The target is a thioredoxin from the Pezizomycotina fungi, a small protein that uses a pair of cysteines to reduce disulfide bonds. The site of interest is the tryptophan-bearing loop that leads into those cysteines, together with the start of the following helix and several neighboring loops. Our binder is a nanobody, numbered sequentially along its chain rather than by an antibody convention.

The target sequence is: MASSGVHNLQAHNSKADFDSARAETGTLMVVDFFATWCGPCKAIAPQVVKMSSTYPSARFYKIDVDEVPEVAQELSIRAMPTFVLFKDGQEVATVVGANPTALEAAIKQHV

The starting nanobody is: QVQLVESGGGLVQAGGSLRLSCAASGITSSIDGMGWYRQAPGKERELVAGIVIDTGTTYYADSVKGRFTISRDNAKNTVYLQMNSLKPEDTAVYYCAAIVRGEPSERYWGQGTQVTVSS

The two are predicted to dock like this:
């Protein structure tokens, strides 16, 4: 069973941990790319936590773009927040900006 | 177009102080957050300090806590980094960044200002 809650992929758990999580098959992976000093990132975070409970079959992660810059660079993350959705290792959707309606729609489509 | 201009860098003796400024121009909306980053030769760029503009909530890297202070002047779209008790390991190019509200909100970067702390 996929866990509720948002898993923080911090610098200590590196790009290798991201690659391993992305390679898991069968479930949707939702990744919140954020920065600590980003107002919209902080504002949407509680709604993302609630979505993690609403869609327990999906795996939710967050990545601080300053702690794990290599992943953000690889994915060309420019806007904060940016949500990237993966399934079976492939990027299936991106939601740019703090738009909870668009994010939830994308999750529903791919879960 | 959004531009961020850093100033205040220079050469300083260990134990000294510097004050960096970052002025944002070309803002047609509002700034959601601003931060200071640094990059030493051969190292990755790292966040030093950041501030959420609306609330004033601040963040500091552990290596600078108690020595550096970020502050803001919202009327001028400017943030400052007061750097006290400087150490040689603080030597780096310091970059300002801002997240400017838009659809979507995007992070913009300055060109950088050199800070060199001699032992």
């Amino acid at each position: 069973m996929a866990s509720s809650g948002v898993h923080n992929l911090q610098a200590h758990n590196s790009k290798a941990d991201f690659d391993s999580a992305r390679a898991e098959t069968g479930t949707l992976m939702v990744v919140d790319f954020f920065a600590t000093w980003c107002g919209p990132c902080k504002a949407i975070a509680p709604q993302v936590v609630k979505m993690s409970s609403t869609y327990p079959s999906a795996r939710f992660y967050k990545i601080d773009v300053d702690e794990v810059p290599e992943v953000a660079q690889e994915l060309s993350i420019r806007a904060m927040p940016t949500f990237v959705l993966f399934k079976d290792g492939q990027e299936v959707a991106t939601v740019v900006g703090a738009n909870p309606t668009a994010l939830e729609a994308a999750i529903k489509q791919h879960v | 177009q959004v531009q961020l201009v850093e100033s205040g860098g220079g050469l300083v003796q260990a134990g000294g102080s510097l004050r960096l400024s970052c002025a944002a121009s070309g803002i047609t909306s509002s700034i959601d957050g601003m931060g200071w980053y640094r990059q030493a030769p051969g190292k990755e760029r790292e966040l030093v300090a950041g501030i959420v503009i609306d609330t004033g909530t601040t963040y500091y890297a552990d290596s600078v806590k108690g020595r550096f202070t970020i502050s803001r002047d919202n009327a001028k779209n400017t943030v400052y980094l007061q750097m006290n008790s400087l150490k040689p390991e603080d030597t780096a190019v310091y970059y300002c960044a801002a997240i400017v509200r838009g659809e979507p909100s995007e992070r913009y970067w300055g060109q950088g200002t050199q800070v060199t702390v001699s032992s």

Every structure here is a computed model, and every outcome is a judgment of the modelled interface, with nothing measured in a laboratory.

At the outset, the target's Trp37 lies among the binder's Tyr37 and Leu47 from the framework, Val52 from CDR2, and Ala97, Ile99 and Arg107 from CDR3. The binder's Tyr37 hydrogen bonds to the target's Trp37 and Asp66, while CDR3 runs along the target's Arg78, Ala79 and Met80. Each candidate is made from the best design so far, which we call the parent, and is compared with it. Replacements are always in the binder.

We begin in CDR1, where Gly33 only grazes the target's Trp37. What does G33R do to the binder's affinity for the target? It lowers the predicted affinity, and the parent stays. The candidate has no reliable pose, so we cannot read new contacts from it. A reasonable inference is that a long, charged side chain finds no room where glycine had only a hydrogen.

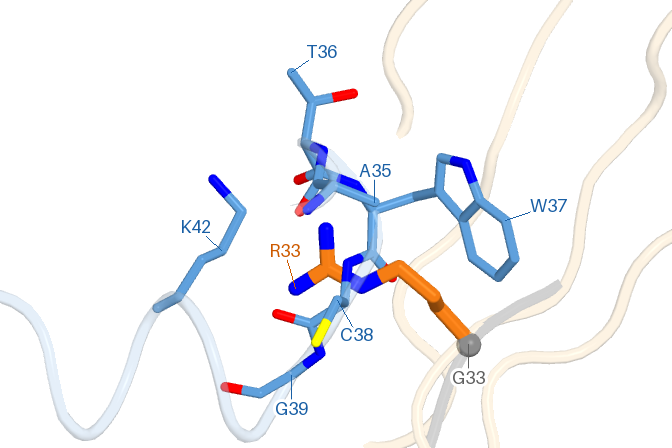
G33R is laid onto the parent's pose near the target's Trp37, Cys38 and Lys42, with the old side chain in gray, the new one in orange and target residues in blue. In every panel, a dashed line is a polar contact in that particular model; only those that persist from model to model count as bonds in the text.

In CDR2, Gly50 and Ile51 each make only marginal contact with the target's Trp37. Is binding lost with G50D+I51A? Yes, predicted binding declines, and we keep the parent. No dependable pose emerges. Aspartate may bring an unpaired charge against the tryptophan ring, and alanine may leave a gap in the nanobody's own packing, but this candidate cannot separate the two.

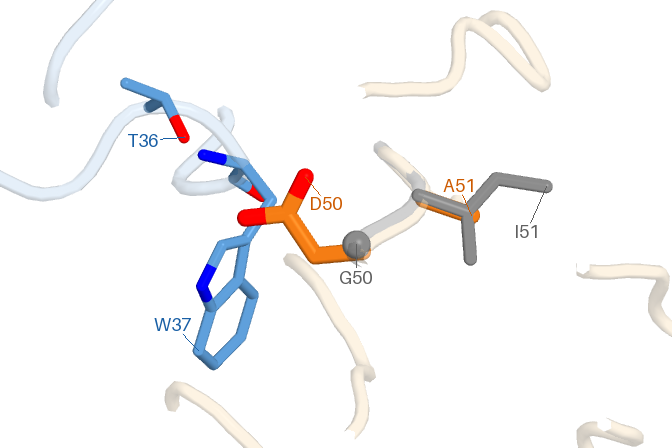
G50D+I51A is laid onto the parent's pose beside the target's Thr36 and Trp37.

Ile99, in CDR3, packs against the target's Trp37, Cys38 and Met80. Will I99L let the binder engage the target more strongly? Yes, much more strongly in the prediction, and this candidate becomes the parent. Leucine touches the same residues, so the contacts alone do not explain the gain. It has the same size and greasiness as isoleucine but branches one carbon farther from the backbone, which may let it settle more comfortably into this nonpolar patch.

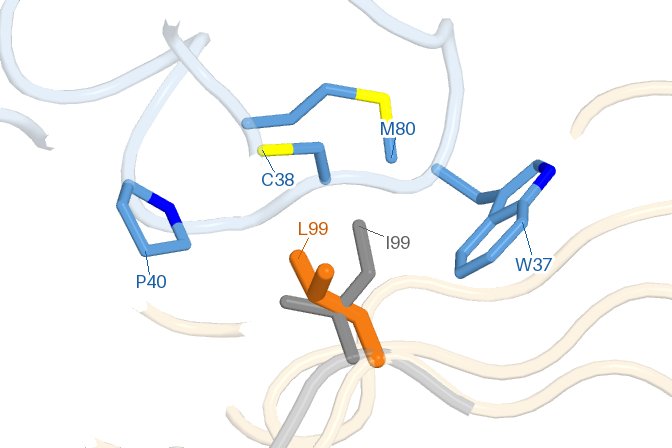
I99L is shown among the target's Trp37, Cys38, Pro40 and Met80.

With Leu99 in place, the binder's Gly33 still just brushes the target's Trp37. Is G33R harmful or helpful in this setting? Harmful, apparently, with a large predicted loss, so the parent stands. Again the model cannot place the binder with confidence. The better CDR3 seems to do nothing to make room for arginine in CDR1.

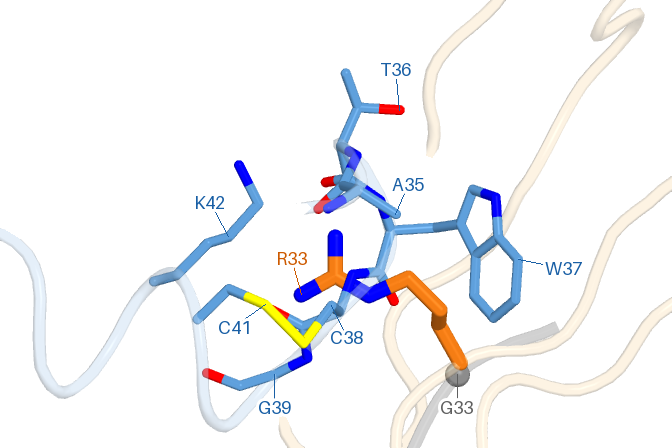
G33R is overlaid on the parent's pose near the target's Trp37, Cys38, Gly39 and Lys42.

The binder's Arg107 has several jobs in CDR3. It lies against the target's Trp37 and Met80, forms a salt bridge with Asp66, and makes a backbone-to-backbone hydrogen bond with Arg78. What does R107S do to affinity? The model says it lowers it, and the parent is retained. Serine holds no consistent contact with the target, and the binder adopts a different pose. A side chain this short presumably can neither cover the nonpolar surface nor reach the aspartate, though we cannot yet say which matters more.

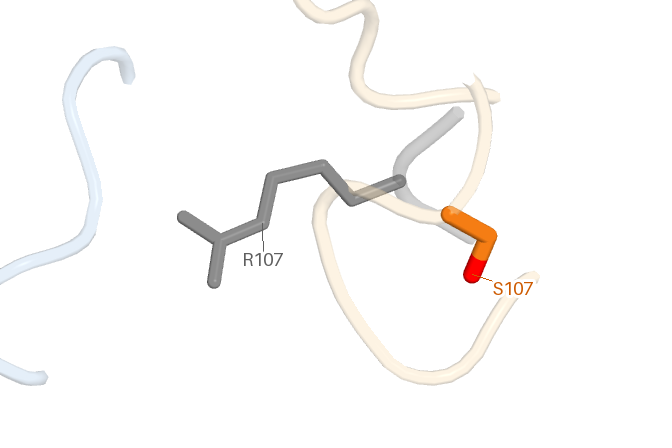
R107S is shown with the parent laid onto the new pose, and no target residue is near enough to be drawn.

Now take Tyr59 in CDR2, which rests on the target's Thr36, and Pro104 in CDR3, which rests on the target's Ala79 and Val96. Is binding lost with Y59T+P104Y? No, the prediction is that binding is gained, and both replacements pass into the new parent. Thr59 keeps the contact with Thr36, while Tyr104 packs on Val96 and gives up Ala79. An aromatic ring may cover the valine better than proline does, removing proline may relax the loop, or the smaller residue may suit position 59. Because they arrive together, neither replacement can claim the credit.

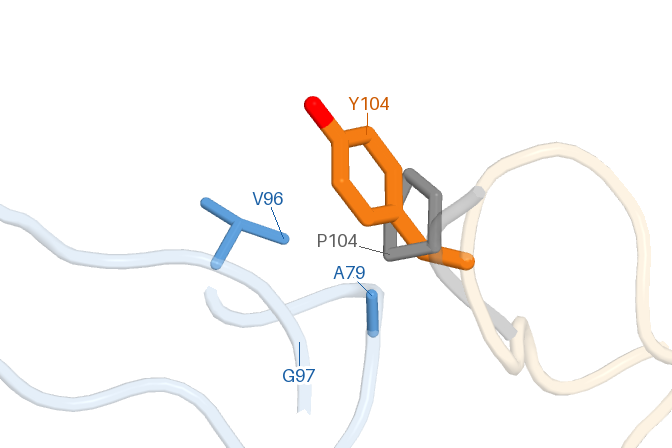
P104Y is shown beside the target's Ala79, Val96 and Gly97.

Back in CDR2, Gly50 hardly reaches the target's Trp37. Will G50I let the binder engage the target more strongly? No, far less strongly according to the model, so we stay with the parent. Ile50 does pack on Trp37, but the binder's Leu47 loses its contact with that ring and the binder's Tyr37 loses its hydrogen bond to it. The binder's Asp32 shifts from the target's Pro40 to Cys38 and the backbone of Gly39, while the binder's Arg101 picks up Pro40. Isoleucine seems to wedge the tryptophan out of its seat, a reminder that a new contact can cost more than it brings.

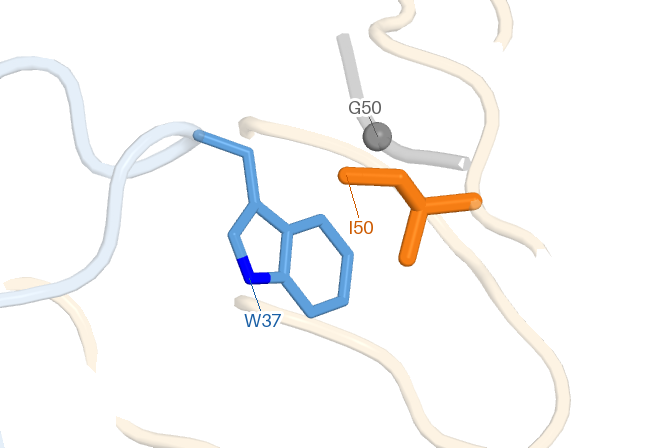
G50I is shown next to the target's Trp37.

The binder's Tyr104 lies on the target's Val96. Is Y104F, which removes its hydroxyl group, harmful or helpful? Neither, apparently: predicted binding is about the same, and tyrosine stays. Phenylalanine packs on Val96 just as tyrosine does. That suggests the hydroxyl contributes little and that either ring serves at this nonpolar spot.

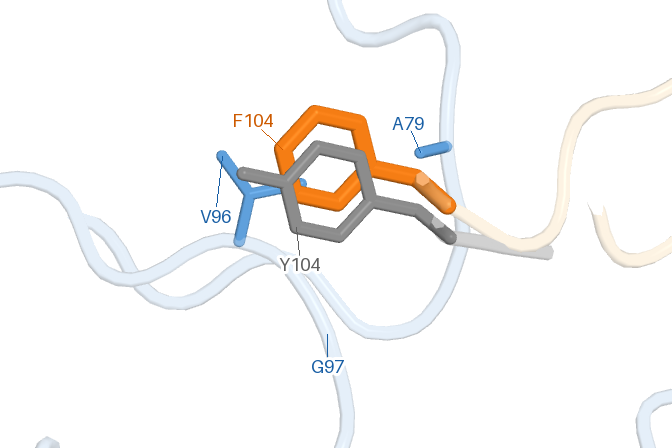
Y104F is shown near the target's Ala79, Val96 and Gly97.

Gly33 in CDR1 and Ile51 in CDR2 both sit at the fringe of the target's Trp37. What does G33W+I51L do to affinity? It lowers the predicted affinity sharply, and neither replacement is kept. There is no trustworthy pose to inspect. Tryptophan at position 33 is the natural suspect, given how arginine fares there, but the leucine is not tested alone and may share the blame.

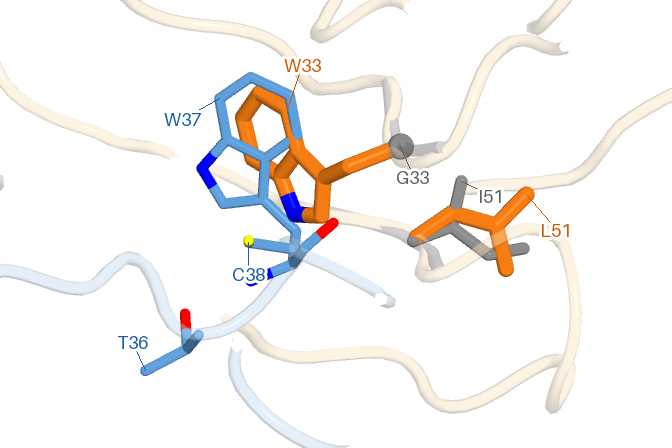
G33W+I51L is laid onto the parent's pose near the target's Thr36, Trp37 and Cys38.

Consider the binder's Gly50 by itself, with its faint touch on the target's Trp37. Is binding lost with G50D? Yes, modelled binding declines steeply, and the parent remains. The complex has no convincing pose, so aspartate can do damage without any change at position 51. Since a greasy side chain and an acidic one both fare badly at position 50, the simplest reading is a shortage of space, with buried charge perhaps an added cost.

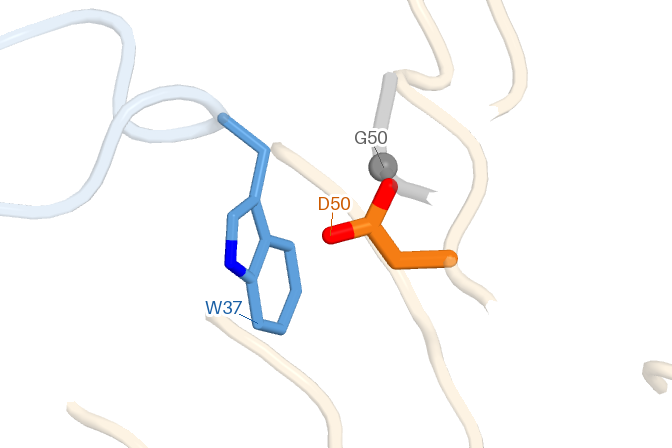
G50D is shown beside the target's Trp37.

The parent now carries Thr59 and Tyr104 as well as Leu99, and its Gly33 still skims the target's Trp37. Will G33R let this version engage the target more strongly? No, the model has it engaging far less strongly, and glycine stays. Once more no pose is reliable. The same direction of change in three backgrounds points to a local problem, probably crowding or a backbone shape that favors glycine.

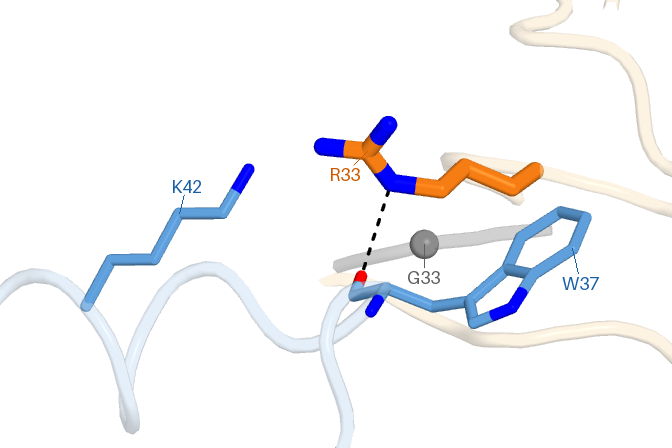
G33R is shown with the target's Trp37 and Lys42.

Val52, in CDR2, nestles against the target's Trp37, Gly39 and Lys42. Is V52H harmful or helpful? Harmful, apparently, and by a wide predicted margin, so the parent is unchanged. The model finds no secure placement for this candidate. Histidine is larger, flatter and more polar than valine, and it probably fits poorly where a compact hydrocarbon meets the tryptophan and the start of the helix.

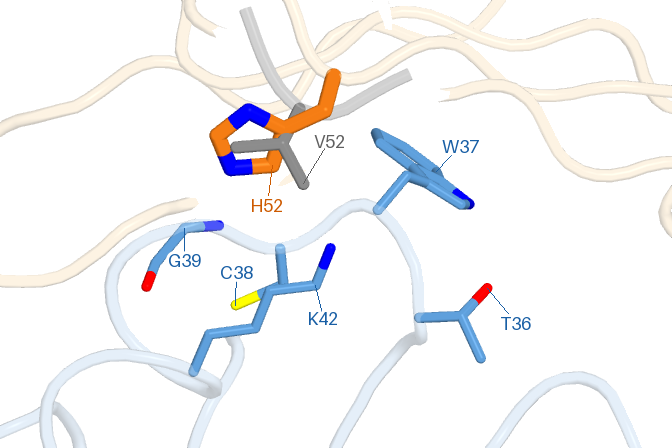
V52H is shown among the target's Trp37, Gly39 and Lys42.

Next we pair the binder's Gly33, lightly touching the target's Trp37, with its Arg107, which packs on Trp37 and Met80 and forms the salt bridge to Asp66. What does G33Q+R107K do to affinity? It lowers it greatly in the prediction, and we keep the parent. No credible pose is found. Lysine preserves the positive charge, though it lacks arginine's flat end, while glutamine adds bulk where every side chain so far has accompanied a loss. Position 33 could account for the whole result, so we learn little about lysine.

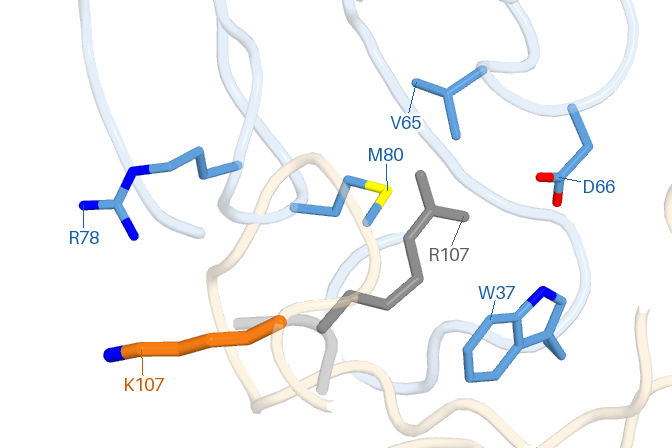
R107K is laid onto the parent's pose near the target's Trp37, Asp66, Arg78 and Met80.

Ala98, in CDR3, has only a glancing contact with the target's Trp37. Is binding lost with A98I? Yes, computed binding falls a long way, and alanine stays. Isoleucine gets no better hold on Trp37, and the binder's Glu106 loses its packing on the target's Ala79. So small a change in contacts hardly explains so large a drop. Perhaps the branched side chain crowds the nanobody itself and disturbs the base of CDR3.

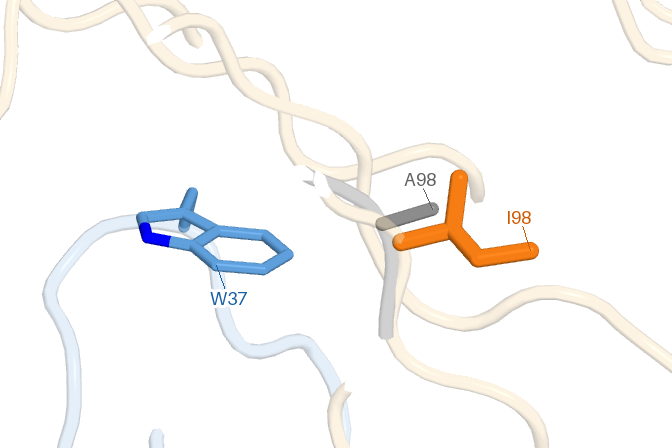
A98I is shown with the target's Trp37.

At the end of CDR1, Gly35 is only just within reach of the target's Trp37. Will G35A let the binder engage the target more strongly? Yes, it is predicted to engage more strongly, and this candidate becomes the parent. The binder's Ala35 now packs on the tryptophan. Its single methyl group probably fills a small gap without pushing the ring aside, and alanine may also steady the backbone. Notice that glycines with similarly faint contacts can respond very differently, although alanine has not been tried at positions 33 or 50.

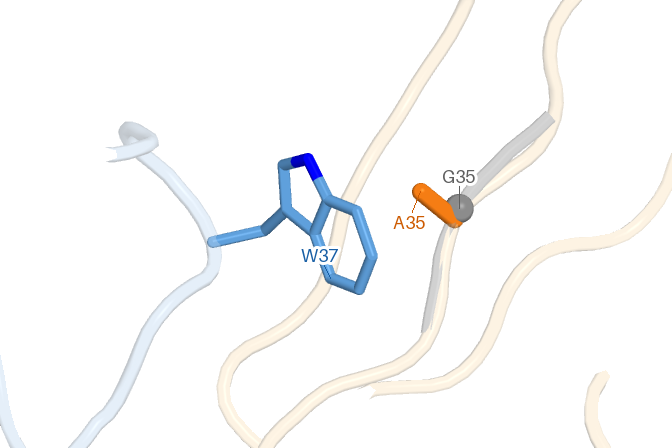
G35A is shown beside the target's Trp37.

Return to the binder's Arg107, with its packing on the target's Trp37 and Met80, its salt bridge to Asp66 and its backbone hydrogen bond to Arg78. Is R107Y harmful or helpful? Neither, apparently, as predicted affinity holds steady, and the parent keeps its arginine. Tyrosine still packs on Trp37 and Met80, but the salt bridge and the backbone bond are gone. Elsewhere, the binder's Leu99 regains a contact with Met80, and its Glu106 leaves Ala79. Set beside the serine result, this suggests that position 107 needs a large side chain to cover the surface, and that good packing can stand in for the charge.

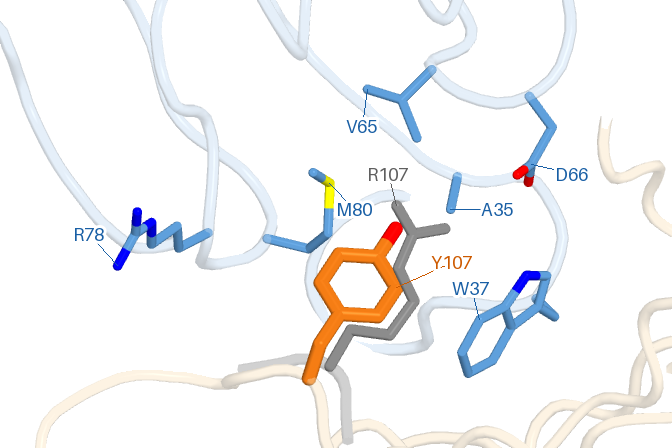
R107Y is shown among the target's Trp37, Asp66, Arg78 and Met80.

The binder's Ala35 presses its methyl group against the target's Trp37. What does A35T do to affinity? It brings a large predicted drop, so alanine is retained. The model no longer settles on a pose. Threonine adds a second branch and a hydroxyl, which is probably too bulky or too polar for a gap that glycine leaves open and alanine fills.

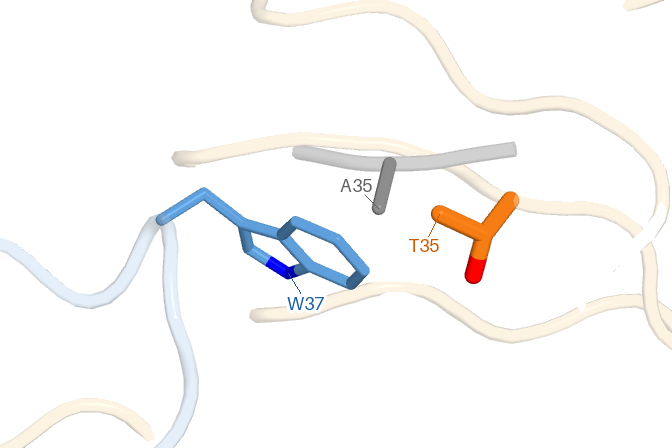
A35T is shown next to the target's Trp37.

Asp32, in CDR1, packs on the target's Pro40 and makes a backbone-to-backbone hydrogen bond with Gly39. Is binding lost with D32R? Yes, predicted binding declines severely, and the parent stands. Arginine only brushes Trp37 and Pro40, and the bond to Gly39 disappears. The effect reaches CDR3, where the binder's Glu106 loses Ala79 and its Arg107 loses the backbone bond to the target's Arg78. The start of a helix generally welcomes negative charge, so a long positive side chain may both repel and crowd it, shifting the whole binder.

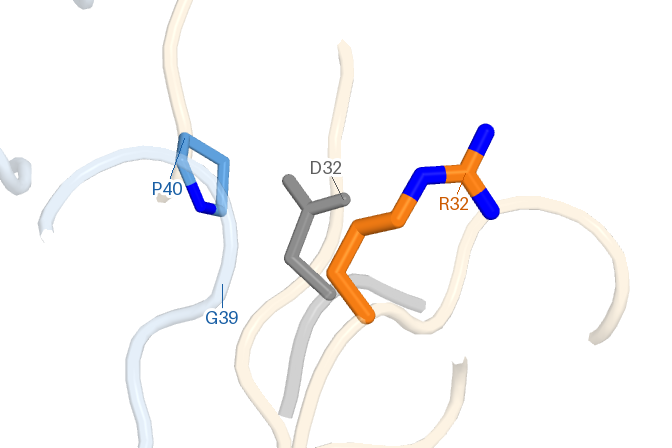
D32R is shown near the target's Gly39 and Pro40.

The best design overall therefore carries G35A+Y59T+I99L+P104Y. It is predicted to bind far better than the starting nanobody, and its interface is modelled with confidence.

Its sequence is: QVQLVESGGGLVQAGGSLRLSCAASGITSSIDGMAWYRQAPGKERELVAGIVIDTGTTTYADSVKGRFTISRDNAKNTVYLQMNSLKPEDTAVYYCAALVRGEYSERYWGQGTQVTVSS

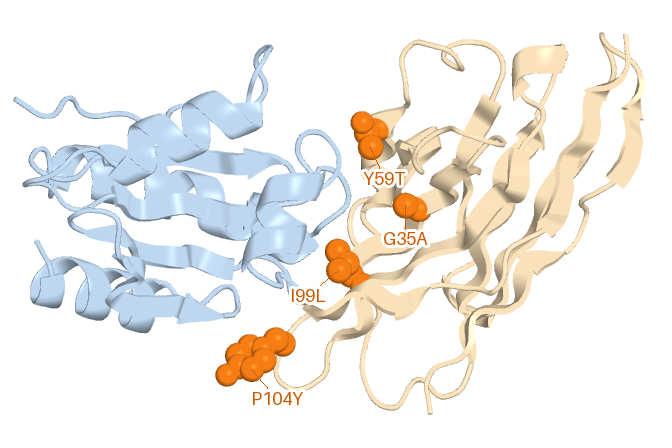
The whole final complex is shown with the target in pale blue, the binder in pale orange and the side chains that differ from the start as orange spheres.

So what does this target want from a binder? Above all, the predictions favor a close-fitting, mostly nonpolar pocket for its Trp37. The binder builds that pocket from Ala35, Tyr37, Leu47, Val52, Ala97, Leu99 and Arg107, with Tyr37 also hydrogen bonding to the tryptophan and to the target's Asp66. Shape matters finely here: leucine is favored over isoleucine at position 99, alanine over both glycine and threonine at 35, and valine over histidine at 52. Position 107 calls for a large side chain across the target's Trp37 and Met80, either arginine with its salt bridge or tyrosine without it.

Around the rim, the predictions favor keeping the binder's Asp32 against the target's Gly39 and Pro40, and every parent retains the backbone bond from the binder's Ser105 to the target's Met80 as far as the starting and final models show. Tyrosine or phenylalanine at position 104 serves against the target's Val96, and threonine at 59 against Thr36, though the benefit at those two positions is known only as a pair. What the predictions disfavor is bulk or charge in place of the binder's Gly33 and Gly50, a bulky branch at 98, arginine at 32 and a short side chain at 107. A faint contact with the tryptophan seldom means spare room, and the one addition that improves such a contact with a predicted benefit is a single methyl group.